# Nanobody edits against an archaeal Lrp/AsnC family regulator

The target was an Lrp/AsnC family transcriptional regulator from Archaea.

Target sequence: MPPFHWYLEGDRVVLNAYVLIKVASGHEKPVLSKLRELNNVDCADLVYGIYDIILKVSVKNVEELDDFVFGVIRQMEGVMETMTCICSGGEKDESS

Starting nanobody, numbered sequentially along the chain: QVQLQESGGGLVQPGGSLRLSCAASGFTFSDHYMSWVRQAPGEGREWVSSINDSGTSAFYAKSVKGRFTIARDNVKNTLYLLMDSLKSDDTAVYYCAKQGDGPGSEGWSWGQGTQVTVSS

Computed backbone of the complex, before any changes:
Amino acid sequence: MPPFHWYLEGDRVVLNAYVLIKVASGHEKPVLSKLRELNNVDCADLVYGIYDIILKVSVKNVEELDDFVFGVIRQMEGVMETMTCICSGGEKDESS
Amino acid sequence: QVQLQESGGGLVQPGGSLRLSCAASGFTFSDHYMSWVRQAPGEGREWVSSINDSGTSAFYAKSVKGRFTIARDNVKNTLYLLMDSLKSDDTAVYYCAKQGDGPGSEGWSWGQGTQVTVSS
Repeated sequence: MPPFHWYLEGDRVVLNAYVLIKVASGHEKPVLSKLRELNNVDCADLVYGIYDIILKVSVKNVEELDDFVFGVIRQMEGVMETMTCICSGGEKDESS
Repeated sequence: QVQLQESGGGLVQPGGSLRLSCAASGFTFSDHYMSWVRQAPGEGREWVSSINDSGTSAFYAKSVKGRFTIARDNVKNTLYLLMDSLKSDDTAVYYCAKQGDGPGSEGWSWGQGTQVTVSS
């Protein structure tokens, strides 16, 4: 890939977010297992409440977060709804 | 009529490398997320990697991160999977997939697959 050095240069800001996921009945364990195999997922747990799974994700920016949620998570069989909560601490830009 | 045709599979020794290609036609390739999914004998399909429409975001299963690279050429309508440091556990049929517009994989379009065998 000719512009390879562009991809390797990297003052990348790491964005942390929590994603809450509601799954169809019977899909809790299969979805949890798949989420735990994703490289961008720091942790994933079954939870009680309105949502069924919470996961913490690390991505480089908001665009990649959006791509991950819509292009990977929502494509999993059984995923019904997602809610994304961006961590406020991960946006603290000038704290040196 | 979506058509996806994988190629580049073969027999390789552990530690070896392969490049898979997927020629796409019948849809606007540059408008769709694409994925690689593999299936080992007697097992279910395992997601390997996905790439967004422009190629700026790529995602990987933990089992392949650092060894596999997904890429796309939107001029030639071709999806790639560059596989390095291959292990016997990577033996599988590898499928190219066009992601659908709805939730889950039901709306996905699939190629016929290309066999990758890692054996000494």

All structures and binding effects described here came from computation, not from measurement.

## N52Y, S57K and P103V

The mutant combining N52Y and S57K in CDR2 with P103V in CDR3 was predicted to bind far worse than the starting nanobody, its parent sequence. N52 and S57 had both hydrogen-bonded to target D67, and larger side chains probably could not fit around that carboxylate. The mutant had no reliable pose in which to check this.

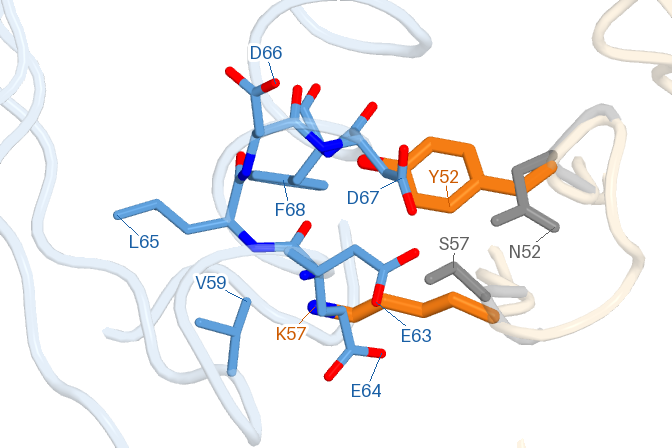
N52Y and S57K overlaid on the parent pose near target E64 and D67, with old side chains gray, new ones orange and target residues blue. The close-ups each come from a single predicted structure, whose polar contacts are dashed; some don't hold up in repeat predictions, and the text doesn't count them.

## Y33N

On its own, Y33N in CDR1 was predicted to impair binding severely. The tyrosine had hydrogen-bonded to target D67 and rested against D67 and G71, whereas the mutant could not be placed with confidence. Asparagine can form hydrogen bonds, but it presumably lacked the ring's reach and packing surface.

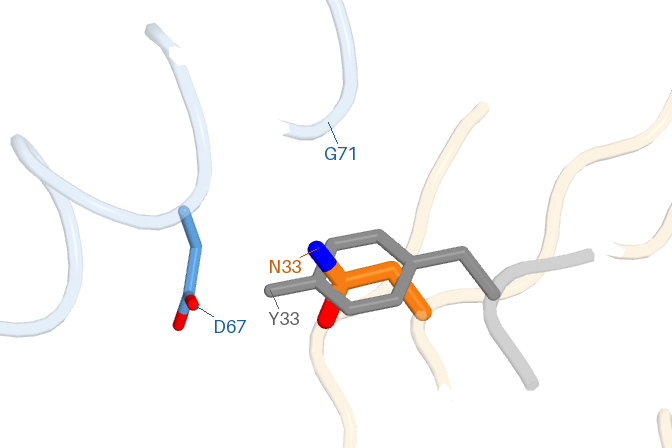
Y33N beside target D67 and G71.

## S50D, A58Y and W108Q

For S50D and A58Y in CDR2 with W108Q in CDR3, the predicted effect was strongly negative. W108 had lain against target Q75 and hydrogen-bonded to it, while S50 and A58 only grazed target V72 and E64, respectively. No dependable complex emerged. Losing the indole or placing a charge beside a valine could each have contributed.

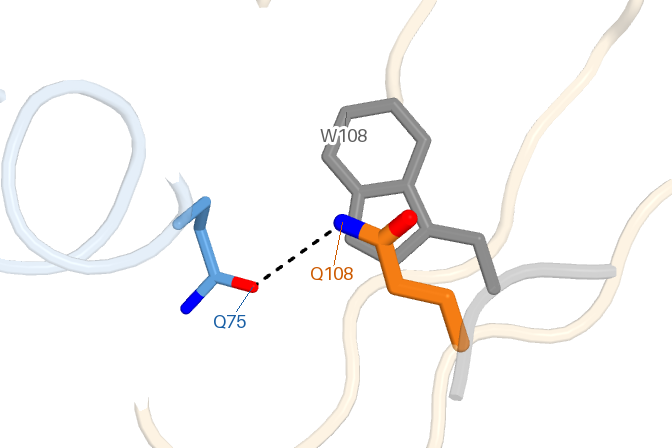
W108Q beside target Q75.

## S57T, F59N and S105G

Together, S57T, F59N and S105G were expected to hurt greatly. In CDR2, F59 had covered E64, D67, F68 and V72 on a helical stretch of the target. A small polar amide seemed a poor match for that partly hydrophobic patch, although the accompanying edits and an uncertain pose left the cause open.

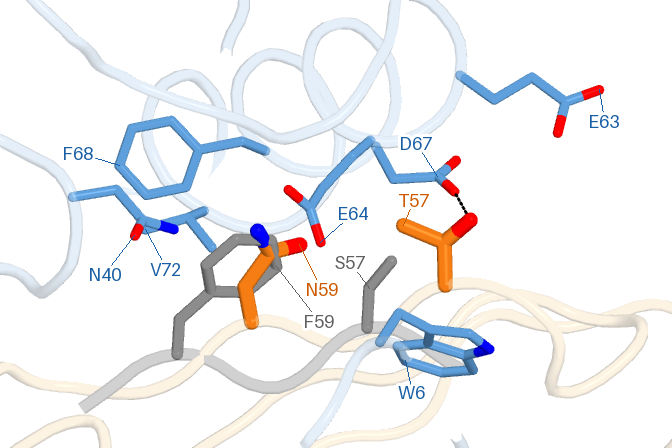
F59N and S57T near target E64, D67, F68 and V72.

## A58G and S105P

With A58G and S105P, the nanobody was predicted to bind far better. Binder position 105 exchanged a backbone hydrogen bond with target Q75 for packing against target E77, while position 58 still only brushed target E64. Proline may also have stiffened CDR3 in a useful shape, but neither edit was tested alone. Both entered the parent sequence.

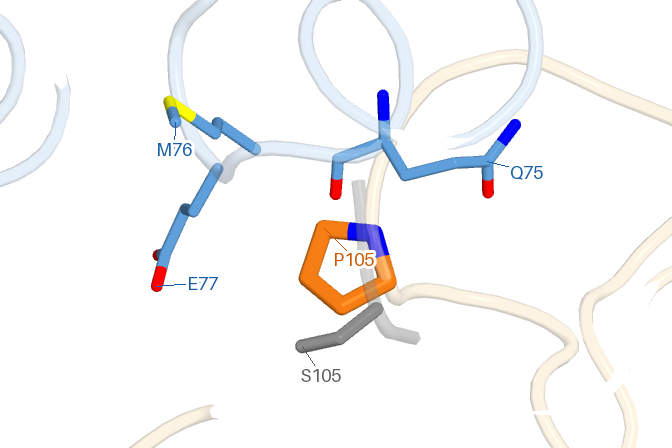
S105P near target Q75, M76 and E77.

## G104I and P105N

The modelled interface deteriorated sharply with the CDR3 edits G104I and P105N. In the parent sequence, G104 had formed a main-chain hydrogen bond with target R74, and P105 had leaned on target E77. The mutant found no convincing pose, perhaps because the loop depended on the unusual backbone preferences of glycine and proline.

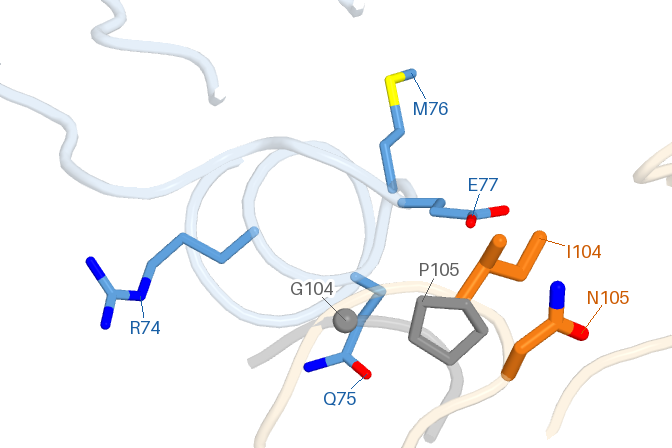
G104I and P105N overlaid on the parent pose near target R74, Q75 and E77.

## G104P

G104P was predicted to impair binding. The backbone hydrogen bond to target R74 disappeared, and the proline only skimmed target Q75 and E77. Binder Q99 also stopped packing against Q75, and binder P105 against E77, suggesting that the disturbance spread along the loop.

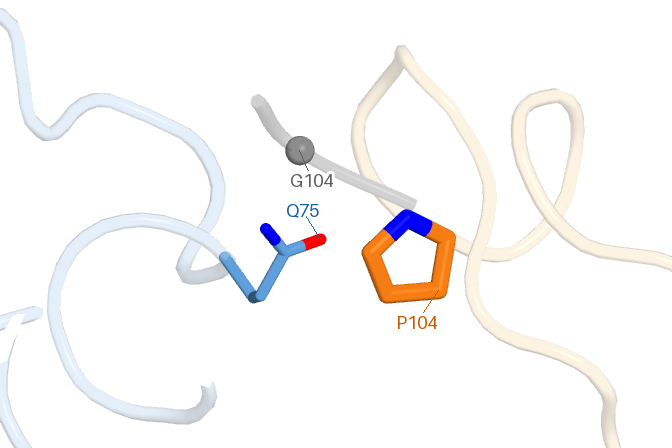
G104P near target Q75, with the parent overlaid on the mutant's pose.

## G104N

The predicted effect of G104N was large and negative. Asparagine likewise lost the bond to target R74 and kept only a marginal contact with target Q75. Since two very different replacements broke the same bond, the close backbone approach probably required glycine's small size or conformational freedom.

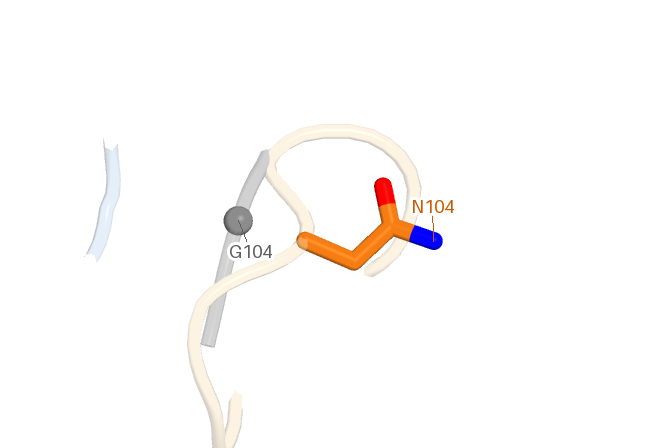
G104N with the parent overlaid on the mutant's pose and no target residue near enough to draw.

## P103Y

P103Y in CDR3 was predicted to improve binding. Proline had scarcely reached target R74, whereas tyrosine hydrogen-bonded to it and packed against target R74, V79, M80 and E81. The longer side chain apparently extended the interface onto a neighbouring strand. The edit was carried forward.

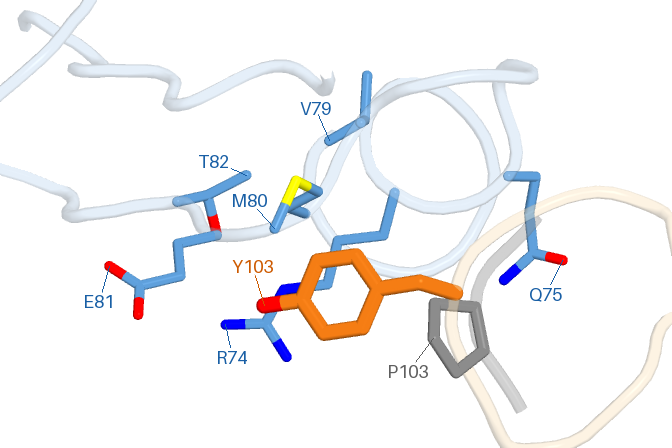
P103Y near target R74, V79, M80 and E81.

## F59I and G100E

The mutant carrying F59I and G100E was predicted to bind much worse, and its placement was uncertain. Branched isoleucine may have fitted poorly where the flat ring had met target F68 and V72. Alternatively, glutamate may have crowded CDR3, where G100 had lightly touched target F70 and Q75.

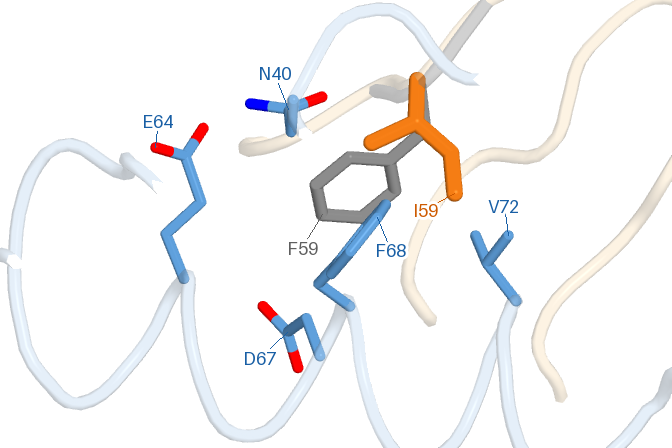
F59I overlaid on the parent pose near target E64, D67, F68 and V72.

## Y103T and P105Y

Pairing Y103T with P105Y was expected to hurt badly. Threonine retained only faint contact with target R74 and V79, and Y105 grazed target Q75 where proline had packed against target E77. The whole pose shifted, plausibly because CDR3 had lost both supports at once.

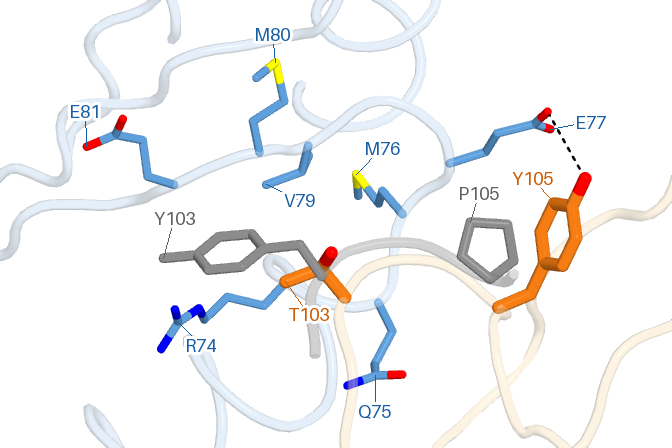
Y103T and P105Y near target R74, Q75, E77 and V79.

## F59L

F59L alone was predicted to impair binding greatly. Leucine still met target D67, F68 and V72 but no longer reached E64, and binder S57 lost its packing against D67. New hydrogen bonds from binder T56 to target E63 and from the binder's Y60 backbone to target N39 did not compensate. Hydrophobicity alone seemed insufficient here.

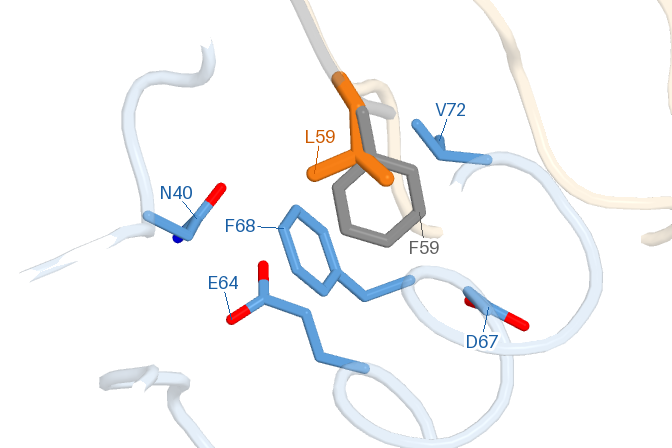
F59L near target E64, D67, F68 and V72.

## Y33F, D53P and G58Q

The modelled interface improved with Y33F in CDR1 and D53P and G58Q in CDR2, and all three joined the parent sequence. F33 kept the packing against target D67 and G71 but gave up the hydrogen bond and the contact with target F70. Binder Q99 ceased packing against target Q75, and binder positions 53 and 58 had no persistent target contact before or after. The contacts therefore did not explain the gain.

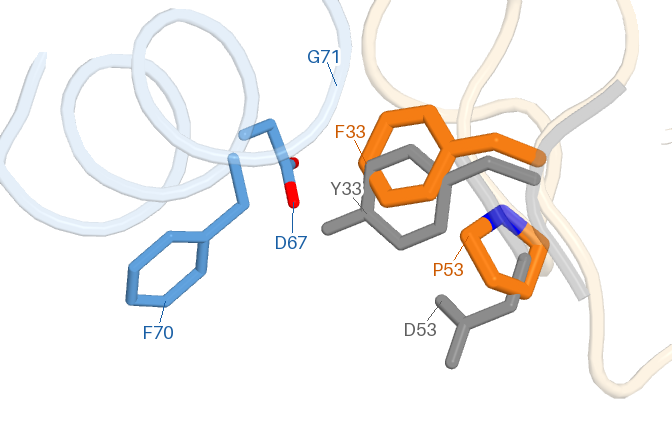
Y33F and D53P with target D67, F70 and G71.

## W108L

The W108L mutant was predicted to bind worse. Tryptophan had supplied both packing and a hydrogen bond to target Q75, while leucine made no lasting contact. Its shorter side chain, which has no hydrogen-bond donor, apparently could fill neither role.

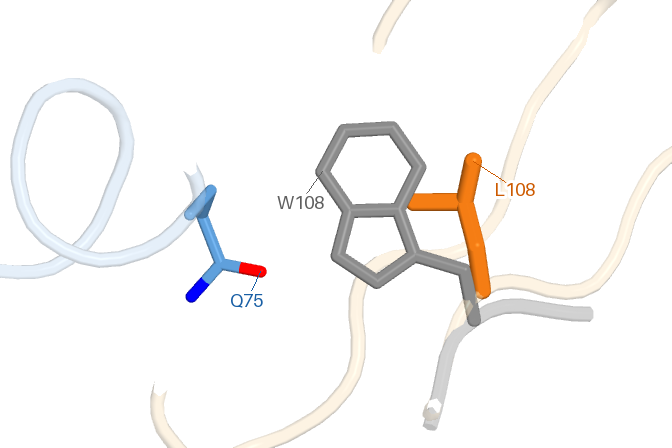
W108L with target Q75.

## Y103M

Y103M left predicted binding essentially unchanged. Methionine still lay against target R74, V79 and M80, though it lost the hydrogen bond to R74 and the contact with target E81. Packing thus seemed to matter more here than the hydroxyl. The parent sequence kept tyrosine.

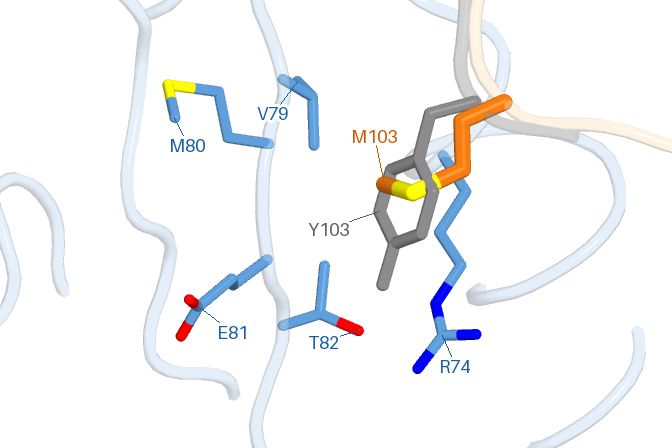
Y103M near target R74, V79, M80 and E81.

## F59M

F59M had a strongly negative predicted effect. Like leucine, methionine held on to target D67, F68 and V72 but missed E64. The backbone hydrogen bond between binder Y60 and target N39 also vanished. A flexible chain apparently could not substitute for the broad, rigid ring on this patch.

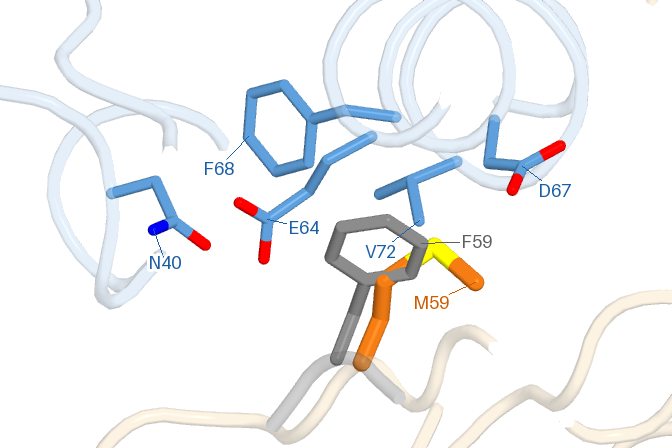
F59M near target E64, D67, F68 and V72.

## F59R and G104N

Combining F59R with G104N was expected to hurt severely, and no trustworthy pose resulted. G104N had already been very costly alone in an earlier parent sequence. Arginine's share could not be separated, although its charge was probably ill suited to target F68 and V72 despite the acidic residues nearby.

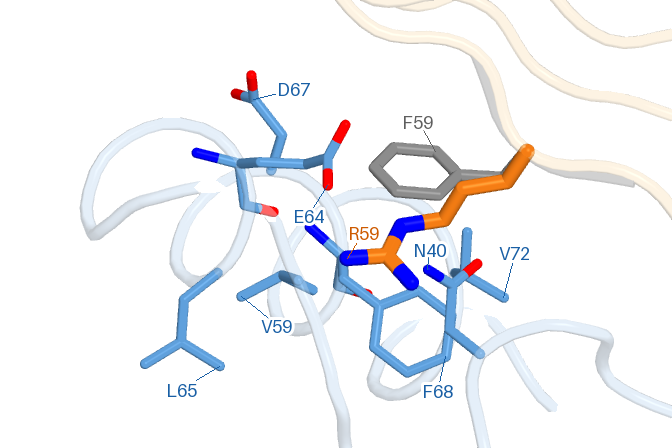
F59R overlaid on the parent pose near target E64, D67, F68 and V72.

## F33Y, Y103P and P105S

Restoring starting residues through F33Y, Y103P and P105S was predicted to impair binding. Y33 regained its hydrogen bond to target D67, but P103 and S105 only brushed target R74 and Q75, respectively, and binder G102 lost its backbone hydrogen bond to Q75. The reduced CDR3 contact was the likeliest cause.

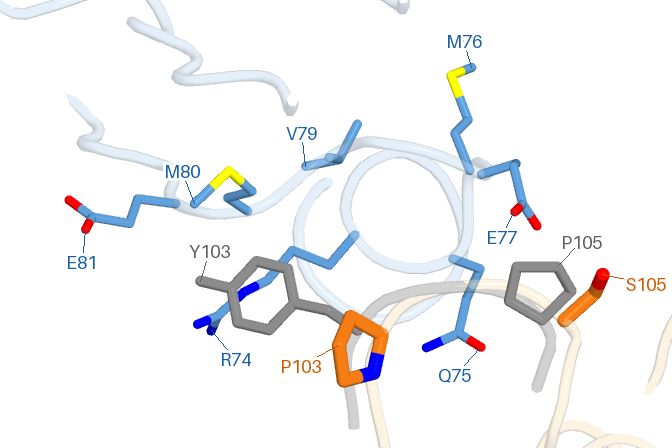
Y103P and P105S near target R74, Q75, E77 and V79.

## The best design and what the target wanted

The best design carried Y33F, D53P, A58Q, P103Y and S105P relative to the starting nanobody, and it was predicted to bind far better than that sequence.

Final sequence: QVQLQESGGGLVQPGGSLRLSCAASGFTFSDHFMSWVRQAPGEGREWVSSINPSGTSQFYAKSVKGRFTIARDNVKNTLYLLMDSLKSDDTAVYYCAKQGDGYGPEGWSWGQGTQVTVSS

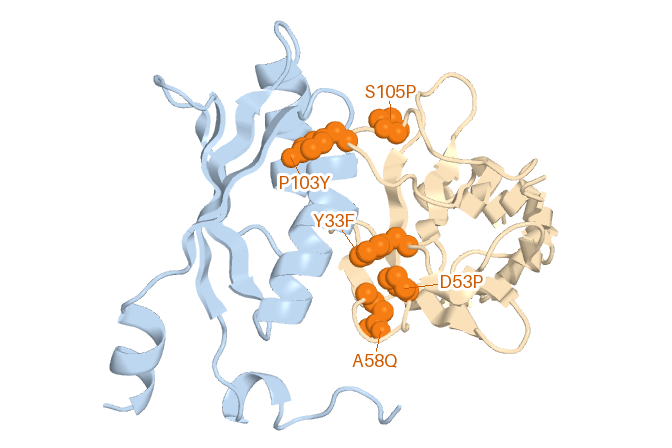
The whole final complex, with the target pale blue, the binder pale orange and side chains that differ from the start shown as orange spheres.

Against the target's helical surface, the predictions favored aromatic rings at binder positions 59 and 33. Position 59 needed phenylalanine among the residues tried, while position 33 accepted phenylalanine or tyrosine. Beside them, the small polar N52 and S57 hydrogen-bonded to target D67. Framework residues W47, Y60, K62 and K65 contacted the target around R36 to N39, but they were never varied.

In CDR3, the predictions favored a large packing side chain, tyrosine or methionine, at 103, glycine at 104 for the backbone bond to target R74, and tryptophan at 108 against target Q75. They also favored designs with proline at 105 against target E77, although that position only changed alongside others.

The predictions argued against aliphatic or polar replacements at binder position 59, asparagine at 33, short side chains at 103, smaller ones at 108 and every tested substitute for G104.